The target was a type II toxin-antitoxin system toxin of the PemK/MazF family, from Micromonosporaceae, possibly a single domain of it. Its site spread across several strands, their neighbouring loops and a short helical turn, and the binder was an antibody Fv.

The target sequence was: MRRGDVHEYAIGSRIVRAVIVSAVQYAPGRIAMAPVVEVDPRGKAFGLAVPTNAADPLTGSVDVGRIRPADPDLVRARVGMMSAATMSRISAALKDFLDLD

The starting binder was: VH: EVQLVESGGGLVKPGGSLKLSCAASGFTFSDAWMSWVRQSPEKRLEWVAEVSKSGSYTYYPDTLTGRFTISRDNAKNTLYLEMTSLRSEDTAMYYCASFENGAEYWGQGTLVTVSA VL: DIVMTQSPSSLAVSVGEKVTMSCRSSQSLSTGGSGFDLLAWFQQKPGQSPKMLIYWATTRFSGVPDRFTGSGSGTDFTLTISSVQAEDLAVYYCKQYNPPSTFGGGTKLEIK

This is the structural model for those sequences.
């Protein structure tokens, strides 16, 4: 499980898609994920939602504002890996959300 | 190649108990979610139990909760199903199934017959 | 629990004909992004255990012929066999993957 991997993740009786945003050296003991959510094509804006691009394995937005710790036991199928460009934008959104600058 | 070999089926009387085993090989067992699925004589498929990679999370249909217990031993690459208070409607072929990265593989099944 | 409903319960066709069967779920099988719905199709030939054909609603499993196509999203899904072969005689099941997983009742395909 590496930063940028997209996995299915079990939350109760539902499966969601999420991106690993934590550094690889802390996995599997400490991992954090941000969910992939549906993009409203009619221009619904999410201040912390990072849209995917054509190089990403799926279509949607990464909701950085809903970052959570993840139980590696509940991590399921790997869908793919986010592009470097999308991960750079996720990193920028995390810095903004966490007030790190 | 993925192999799943079920065992422990047989004839049992109503109210009895049985413990099924599934020996797994050809993949990293601890990377897969594991499940038991049964098929009735009428060919209806019913999922009966599922367990997470470490064994810490288990899932059952409401109708079977309290009677069946799924567990796994990752050191032995073995999945278990303990069945208690068996009834005639539990008569079925019981399959072991593995799920990893979109892929699902099934064993050949072990037959459980519940009759007087 | 999510209820899965398949139709028709059975059908008979000649070799070379196109077959379509449906699977409906009582709840959406979408995961919050586009694509990869939590729905699989299984084929069970006489005397055999079920084998995966399609996963994520539309992705063919390794070794599955191109004549098998999965489509649909949300709550409505379809398996299509574009030109049926004699070896396609089987019961076809859909399965959803939100815990607890559940199956449809199956569609029996007979070859006339």
């Amino acid at each position: 499980m590496r930063r940028g991997d997209v996995h299915e993740y079990a939350i109760g009786s539902r499966i969601v898609r999420a991106v690993i945003v934590s550094a690889v050296q802390y996995a599997p003991g400490r991992i954090a994920m941000a969910p992939v959510v549906e993009v409203d094509p009619r221009g619904k804006a999410f201040g912390l939602a990072v849209p995917t691009n054509a190089a990403d394995p799926l279509t949607g937005s990464v909701d950085v504002g809903r970052i959570r710790p993840a139980d590696p036991d509940l991590v399921r199928a790997r869908v793919g890996m986010m592009s470097a460009a999308t991960m750079s934008r996720i990193s920028a959104a995390l810095k903004d959300f966490l007030d790190l600058d | 190649e993925v192999q799943l070999v079920e065992s422990g089926g047989g004839l049992v009387k109503p109210g009895g108990s049985l413990k099924l085993s599934c020996a797994a090989s050809g993949f990293t067992f601890s990377d897969a979610w594991m499940s038991w699925v049964r098929q009735s004589p009428e060919k209806r498929l019913e999922w009966v139990a599922e367990v997470s990679k470490s064994g810490s999370y288990t899932y059952y249909p409401d109708t079977l909760t309290g009677r069946f217990t799924i567990s796994r031993d990752n050191a032995k690459n073995t999945l278990y199903l303990e069945m208690t208070s068996l009834r005639s409607e539990d008569t079925a072929m019981y399959y072991c199934a593995s799920f990893e990265n979109g892929a699902e593989y099934w064993g050949q099944g072990t037959l459980v017959t519940v009759s007087a | 629990d999510i209820v899965m409903t398949q139709s028709p319960s059975s059908l008979a066709v000649s070799v070379g004909e196109k077959v379509t069967m449906s699977c409906r779920s009582s709840q959406s099988l979408s995961t919050g992004g586009s694509g990869f719905d939590l729905l699989a199709w299984f084929q069970q030939k006489p005397g055999q255990s079920p084998k995966m054909l399609i996963y994520w609603a539309t992705t063919r499993f390794s070794g599955v012929p191109d004549r098998f196509t999965g489509s649909g999203s949300g709550t409505d899904f379809t398996l299509t066999i574009s030109s049926v072969q004699a070896e396609d005689l089987a019961v076809y099941y859909c399965k959803q993957y939100n815990p607890p997983s559940t199956f449809g009742g199956g569609t029996k395909l007979e070859i006339k």

Every structure and binding outcome described here was predicted by computation, not measured. Binder residues carry H: for the heavy chain or L: for the light, and target residues have no prefix. Numbering is sequential along each chain, not by an antibody scheme.

The first design made the edit H:Glu50Arg in CDR-H2, where the glutamate formed a salt bridge with the target's Arg76. Next to the starting binder, this variant was predicted to bind far worse. It could not be placed on the target with confidence. The charge reversal probably turned an attraction to Arg76 into a repulsion, and the starting binder remained the current lead.

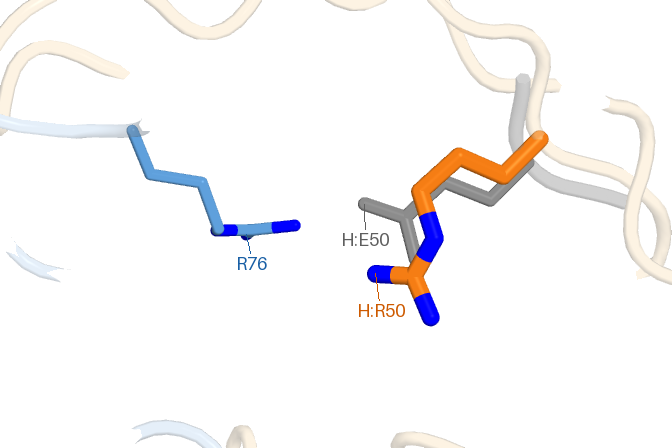
H:Glu50Arg beside Arg76, laid onto the earlier pose, with the old side chain gray, the new one orange and the target blue. Dashes in these pictures mark polar contacts in a single prediction; the text counts only contacts that most of the models share.

Next came H:Ser52Asp + L:Tyr97Phe. The CDR-H2 serine hydrogen-bonded to Asp73, while the CDR-L3 tyrosine only grazed Ile15 and Arg76. Predicted binding was greatly diminished by the pair, and no reliable complex emerged. An aspartate facing another aspartate was a plausible cause, although the two edits were not separated.

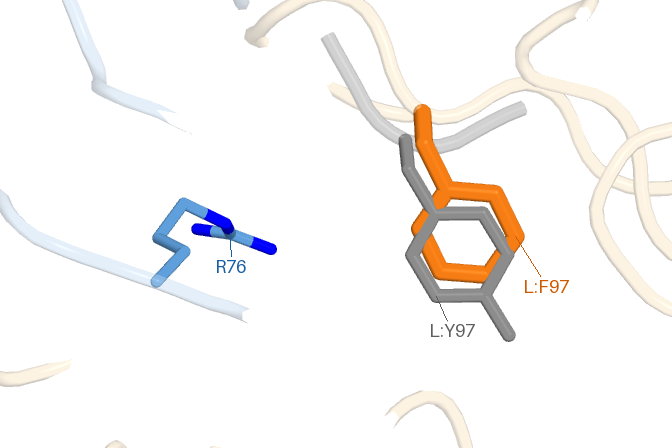
L:Tyr97Phe near Arg76, laid onto the earlier pose.

H:Ser54Ala + H:Ser56Arg changed two serines in CDR-H2. The first hydrogen-bonded to Asp73 through both backbone and side chain, and the second just brushed it. The calculations indicated that the pair favored complex formation, and it became the current lead.

H:Ala54 kept the backbone bond and rested against Asp73, as H:Ser52 now did too. H:Arg56 formed salt bridges with Asp71 and Asp73, plus a backbone bond to the latter. A positive charge beside these acids probably helped, though neither edit could be credited alone.

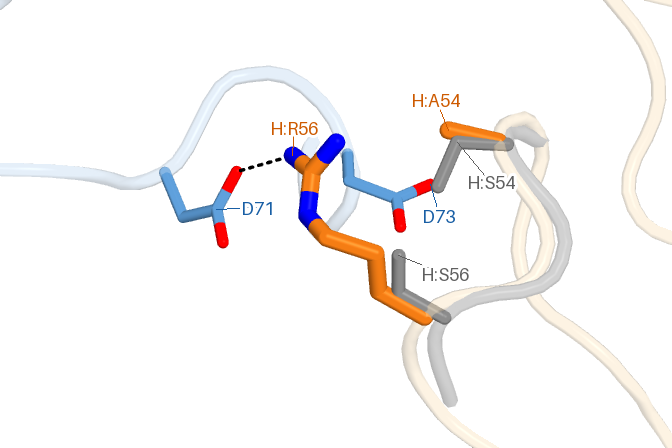
H:Ser54Ala + H:Ser56Arg with Asp71 and Asp73.

In L:Leu38Met + L:Trp56Phe, the CDR-L1 leucine had lain against Ile15, and the CDR-L2 tryptophan had hydrogen-bonded to Glu8 while leaning on Val79. With both edits, the complex was expected to be far less stable. Its geometry was too uncertain to read contacts from. Phenylalanine lacks tryptophan's ring NH, so losing the Glu8 bond may have mattered, as may the more flexible methionine.

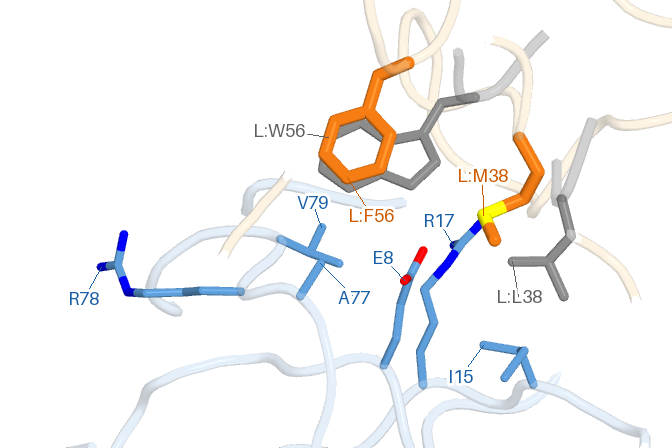
L:Leu38Met + L:Trp56Phe among Glu8, Ile15, Arg17 and Val79.

L:Tyr97Ile returned to the tyrosine at the fringe of Ile15 and Arg76. The predicted affinity roughly equalled that of the current lead, so the edit was not kept. Isoleucine was just as peripheral, suggesting that the aromatic ring contributed little. Elsewhere, L:Thr31 lost its packing against Ile15 and L:Gly35 its backbone bond to Arg17, at no evident cost.

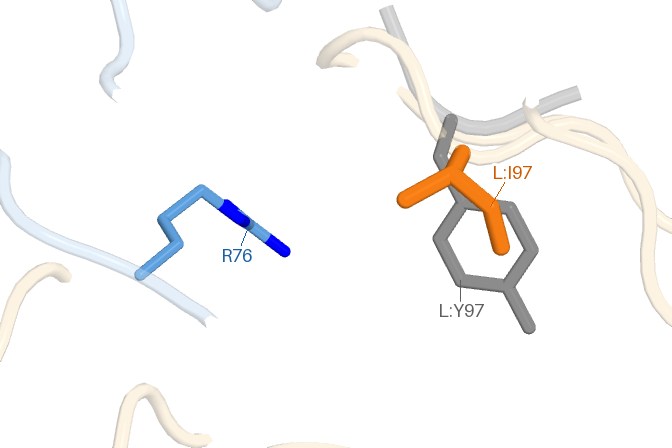
L:Tyr97Ile near Arg76.

H:Lys53Thr + L:Gly33Ala involved both chains. The CDR-H2 lysine hydrogen-bonded to the backbones of Pro72 and Val75 and also held Asp73. The CDR-L1 glycine skimmed Val36 to Glu38, Thr59 and Gly60. Next to the current lead, the variant was predicted to bind far worse, and it gave no trustworthy arrangement. Threonine probably could not match lysine's reach, and alanine may have crowded the light-chain loop. Either could have been responsible.

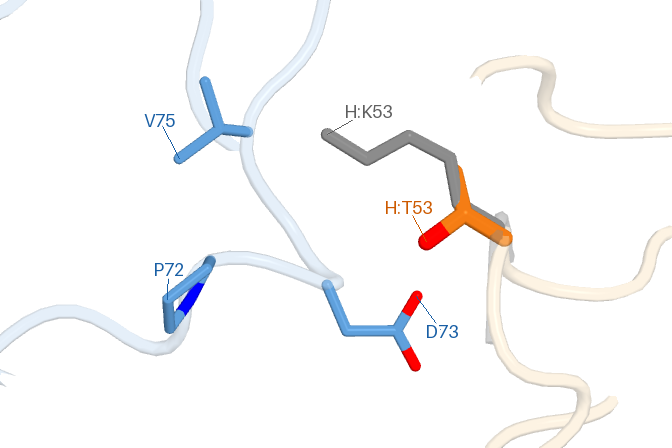
H:Lys53Thr with Pro72, Asp73 and Val75, laid onto the earlier pose.

H:Phe99His altered a CDR-H3 ring that lay against Arg76. Computed binding was essentially unaffected, and the current lead stayed. The smaller, more polar histidine hardly reached Arg76, and the contacts did not explain why that cost so little.

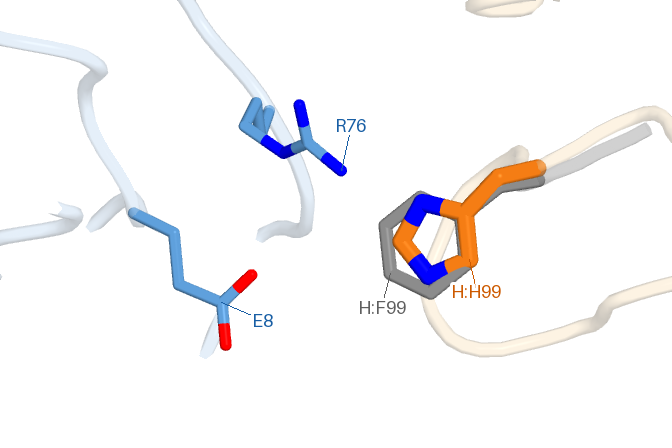
H:Phe99His with Glu8 and Arg76.

H:Tyr59Arg replaced a CDR-H2 tyrosine in faint contact with Ala10, Gly12 and Leu74. In predicted binding, it made the binder inferior to the current lead. The arginine hydrogen-bonded to the backbone of Gly12, and H:Trp33 to that of Val75. However, packing was lost between H:Ala54 and Asp73, H:Phe99 and Arg76, and L:Thr31 and Ile15. That wider loosening probably outweighed the new bonds.

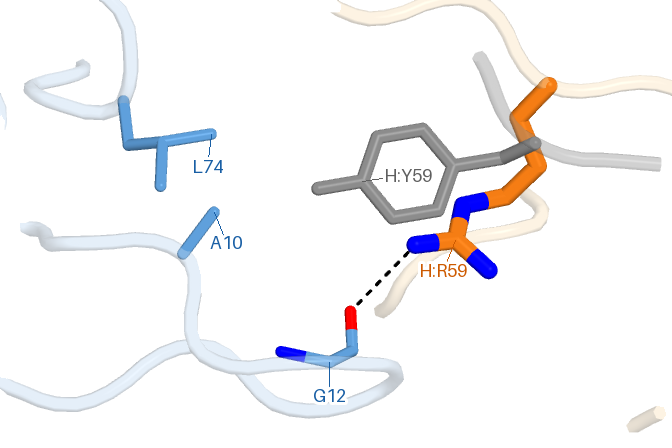
H:Tyr59Arg with Ala10, Gly12 and Leu74.

L:Ser34Thr changed a CDR-L1 serine that was hydrogen-bonded to Thr59, backbone to backbone. The calculations indicated that the edit was about neutral toward complex formation, and it was left behind. The bond persisted, and H:Trp33 again gained its bond to Val75. A main-chain contact presumably cared little about an added methyl group.

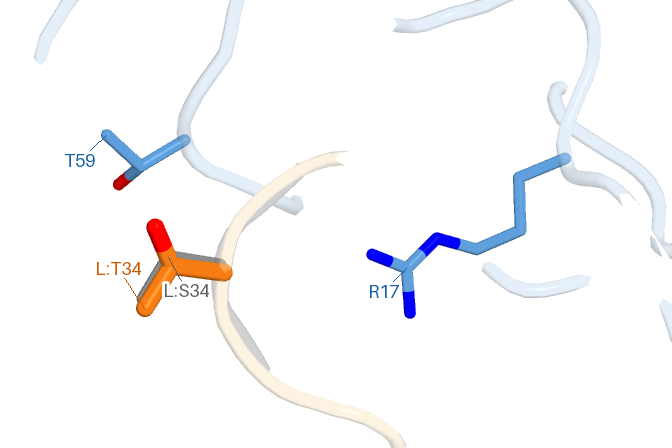
L:Ser34Thr with Arg17 and Thr59.

L:Asn98His concerned a CDR-L3 asparagine that hydrogen-bonded to the backbone of Ile15. With this edit, the complex was expected to be about as stable as before, and the current lead stood. Histidine kept the bond and added packing against Arg14 and Ile15, while the H:Trp33 bond to Val75 reappeared. Either side chain apparently met the polar need, and extra contact brought no clear benefit.

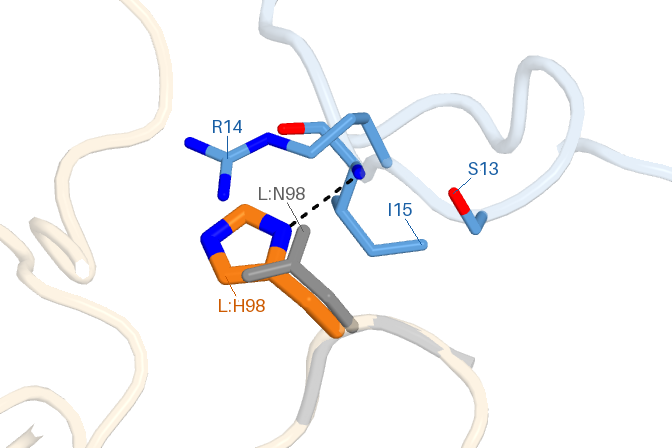
L:Asn98His with Ser13, Arg14 and Ile15.

H:Phe99Tyr revisited the ring resting on Arg76. The predicted affinity exceeded that of the current lead, and the edit was carried forward. Tyrosine covered Ala77 as well as Arg76, which probably gave it a fuller fit than phenylalanine or histidine. The H:Trp33 bond to Val75 also formed, but it had appeared in designs that brought no gain, so it was unlikely to be the whole explanation.

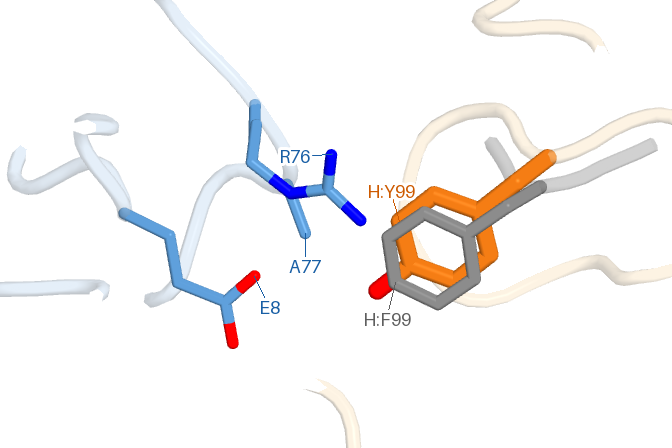
H:Phe99Tyr with Glu8, Arg76 and Ala77.

L:Thr31Pro replaced a CDR-L1 threonine that hydrogen-bonded to Arg17 and lay against it. Next to the current lead, this variant was predicted to bind better, and it took over. Proline settled along Ile15, Val16 and Arg17, with a backbone-to-backbone bond to Arg17. L:Leu38 gained contact with Glu8, while L:Phe36 lost contact with Pro57. The rigid, nonpolar ring may have steadied the loop in a shape suited to this strand.

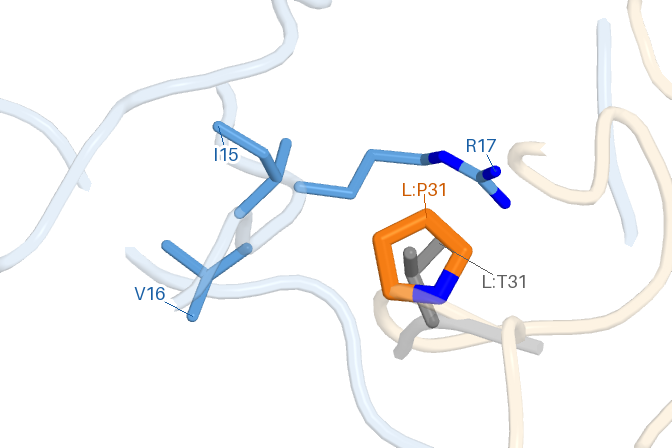
L:Thr31Pro with Ile15, Val16 and Arg17.

H:Gly55Tyr + L:Gly35Trp put aromatic rings in place of two glycines. The first, in CDR-H2, grazed Asp73, and the second, in CDR-L1, bonded to Arg17 through its backbone. Modelled binding was sharply diminished by the pair.

H:Tyr55 stayed marginal, while L:Trp35 lay against Pro57, Leu58 and Thr59 without the Arg17 bond. L:Phe36 gained packing against Arg17, but L:Pro31 lost its backbone bond there, and H:Trp33 and H:Lys53 lost some packing. The added bulk may have distorted either loop.

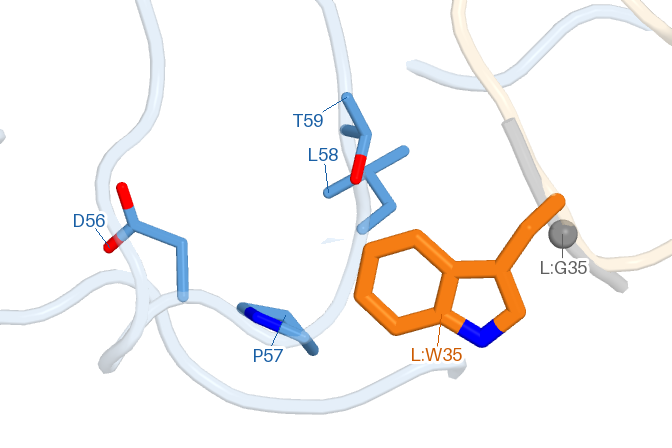
L:Gly35Trp with Pro57, Leu58 and Thr59.

L:Gly32Tyr changed another CDR-L1 glycine whose backbone bonded to Arg17. In predicted binding, it left the binder far inferior to the current lead. Tyrosine reached Val36 and Val37 and hydrogen-bonded to Arg66. Yet the backbone bonds to Arg17 from this position and from L:Pro31 disappeared, as did the L:Leu38 contact with Glu8. Glycine probably allowed a close approach that a large side chain prevented.

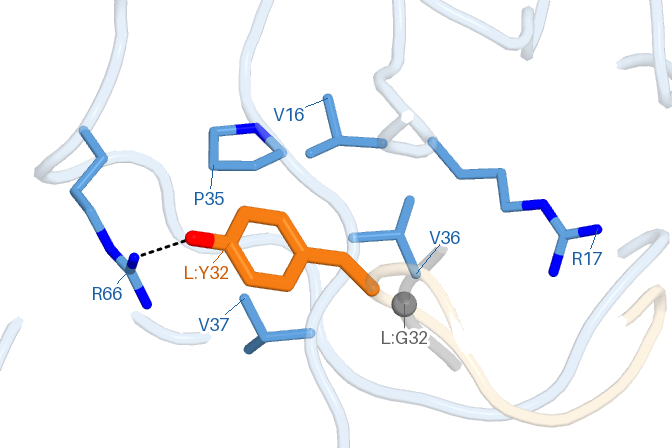
L:Gly32Tyr with Arg17, Val36, Val37 and Arg66.

H:Arg56Tyr + H:Tyr57His returned to CDR-H2. In the current lead, the arginine made a salt bridge with Asp71 and a backbone bond to Asp73. The tyrosine hydrogen-bonded to Asp71 and lay across Asp71, Asp73 and Leu74. The calculations indicated that the pair disfavored complex formation.

H:Tyr56 kept the backbone bond and pressed against Asp73, but the salt bridge was gone. H:His57 still bonded to Asp71 without packing against it. In the light chain, L:Pro31 and L:Gly32 lost their bonds to Arg17, the glycine bonding to Glu38 instead. The lost charge was a likely contributor, although its effect was not isolated.

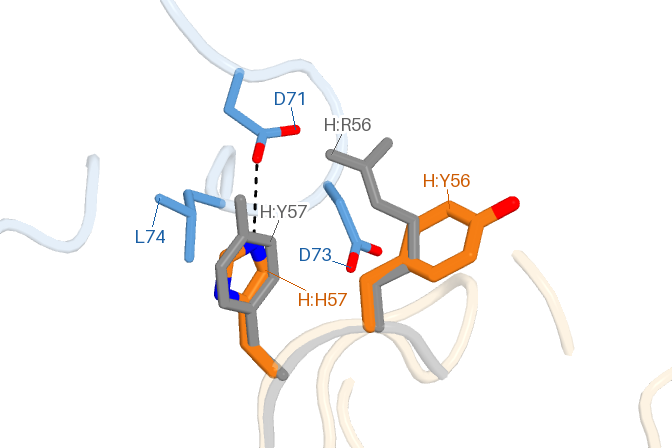
H:Arg56Tyr + H:Tyr57His with Asp71, Asp73 and Leu74.

The best design overall therefore carried H:Ser54Ala + H:Ser56Arg + H:Phe99Tyr + L:Thr31Pro. It was predicted to bind far better than the starting binder, with a confidently modelled interface in which H:Tyr99 also hydrogen-bonded to Glu8.

Its sequence was: VH: EVQLVESGGGLVKPGGSLKLSCAASGFTFSDAWMSWVRQSPEKRLEWVAEVSKAGRYTYYPDTLTGRFTISRDNAKNTLYLEMTSLRSEDTAMYYCASYENGAEYWGQGTLVTVSA VL: DIVMTQSPSSLAVSVGEKVTMSCRSSQSLSPGGSGFDLLAWFQQKPGQSPKMLIYWATTRFSGVPDRFTGSGSGTDFTLTISSVQAEDLAVYYCKQYNPPSTFGGGTKLEIK

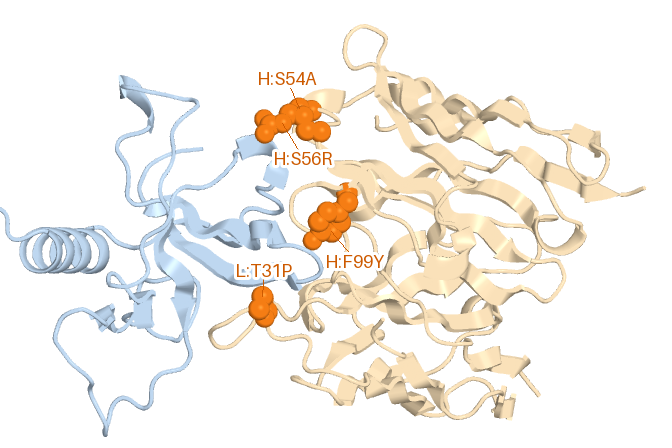
The whole final complex, with the target pale blue, the binder pale orange and side chains that differ from the start as orange spheres.

So what did this target want from a binder? Around Asp71 and Asp73, the predictions favored a CDR-H2 offering positive charge and hydrogen bonds, through H:Ser52, H:Lys53, H:Arg56 and H:Tyr57, with a small H:Ala54 among them. At Arg76, they favored the acidic H:Glu50, accompanied by the aromatic H:Trp33 and H:Tyr99. Along Ile15 to Arg17, they favored L:Pro31 followed by a glycine-rich loop that bonded through its backbone. L:Phe36 and L:Leu38 supplied nonpolar packing, and L:Trp56 gave Glu8 a hydrogen-bond donor.

The models tolerated the single edits at L:Ser34, L:Tyr97 and L:Asn98. They argued against like charges facing Arg76 or Asp73, arginine in place of H:Tyr59, bulk at the CDR-L1 glycines, and shortening H:Lys53 or L:Trp56, though several of these warnings came only from paired edits. Above all, the predictions favored adding contacts while leaving the existing interface largely intact.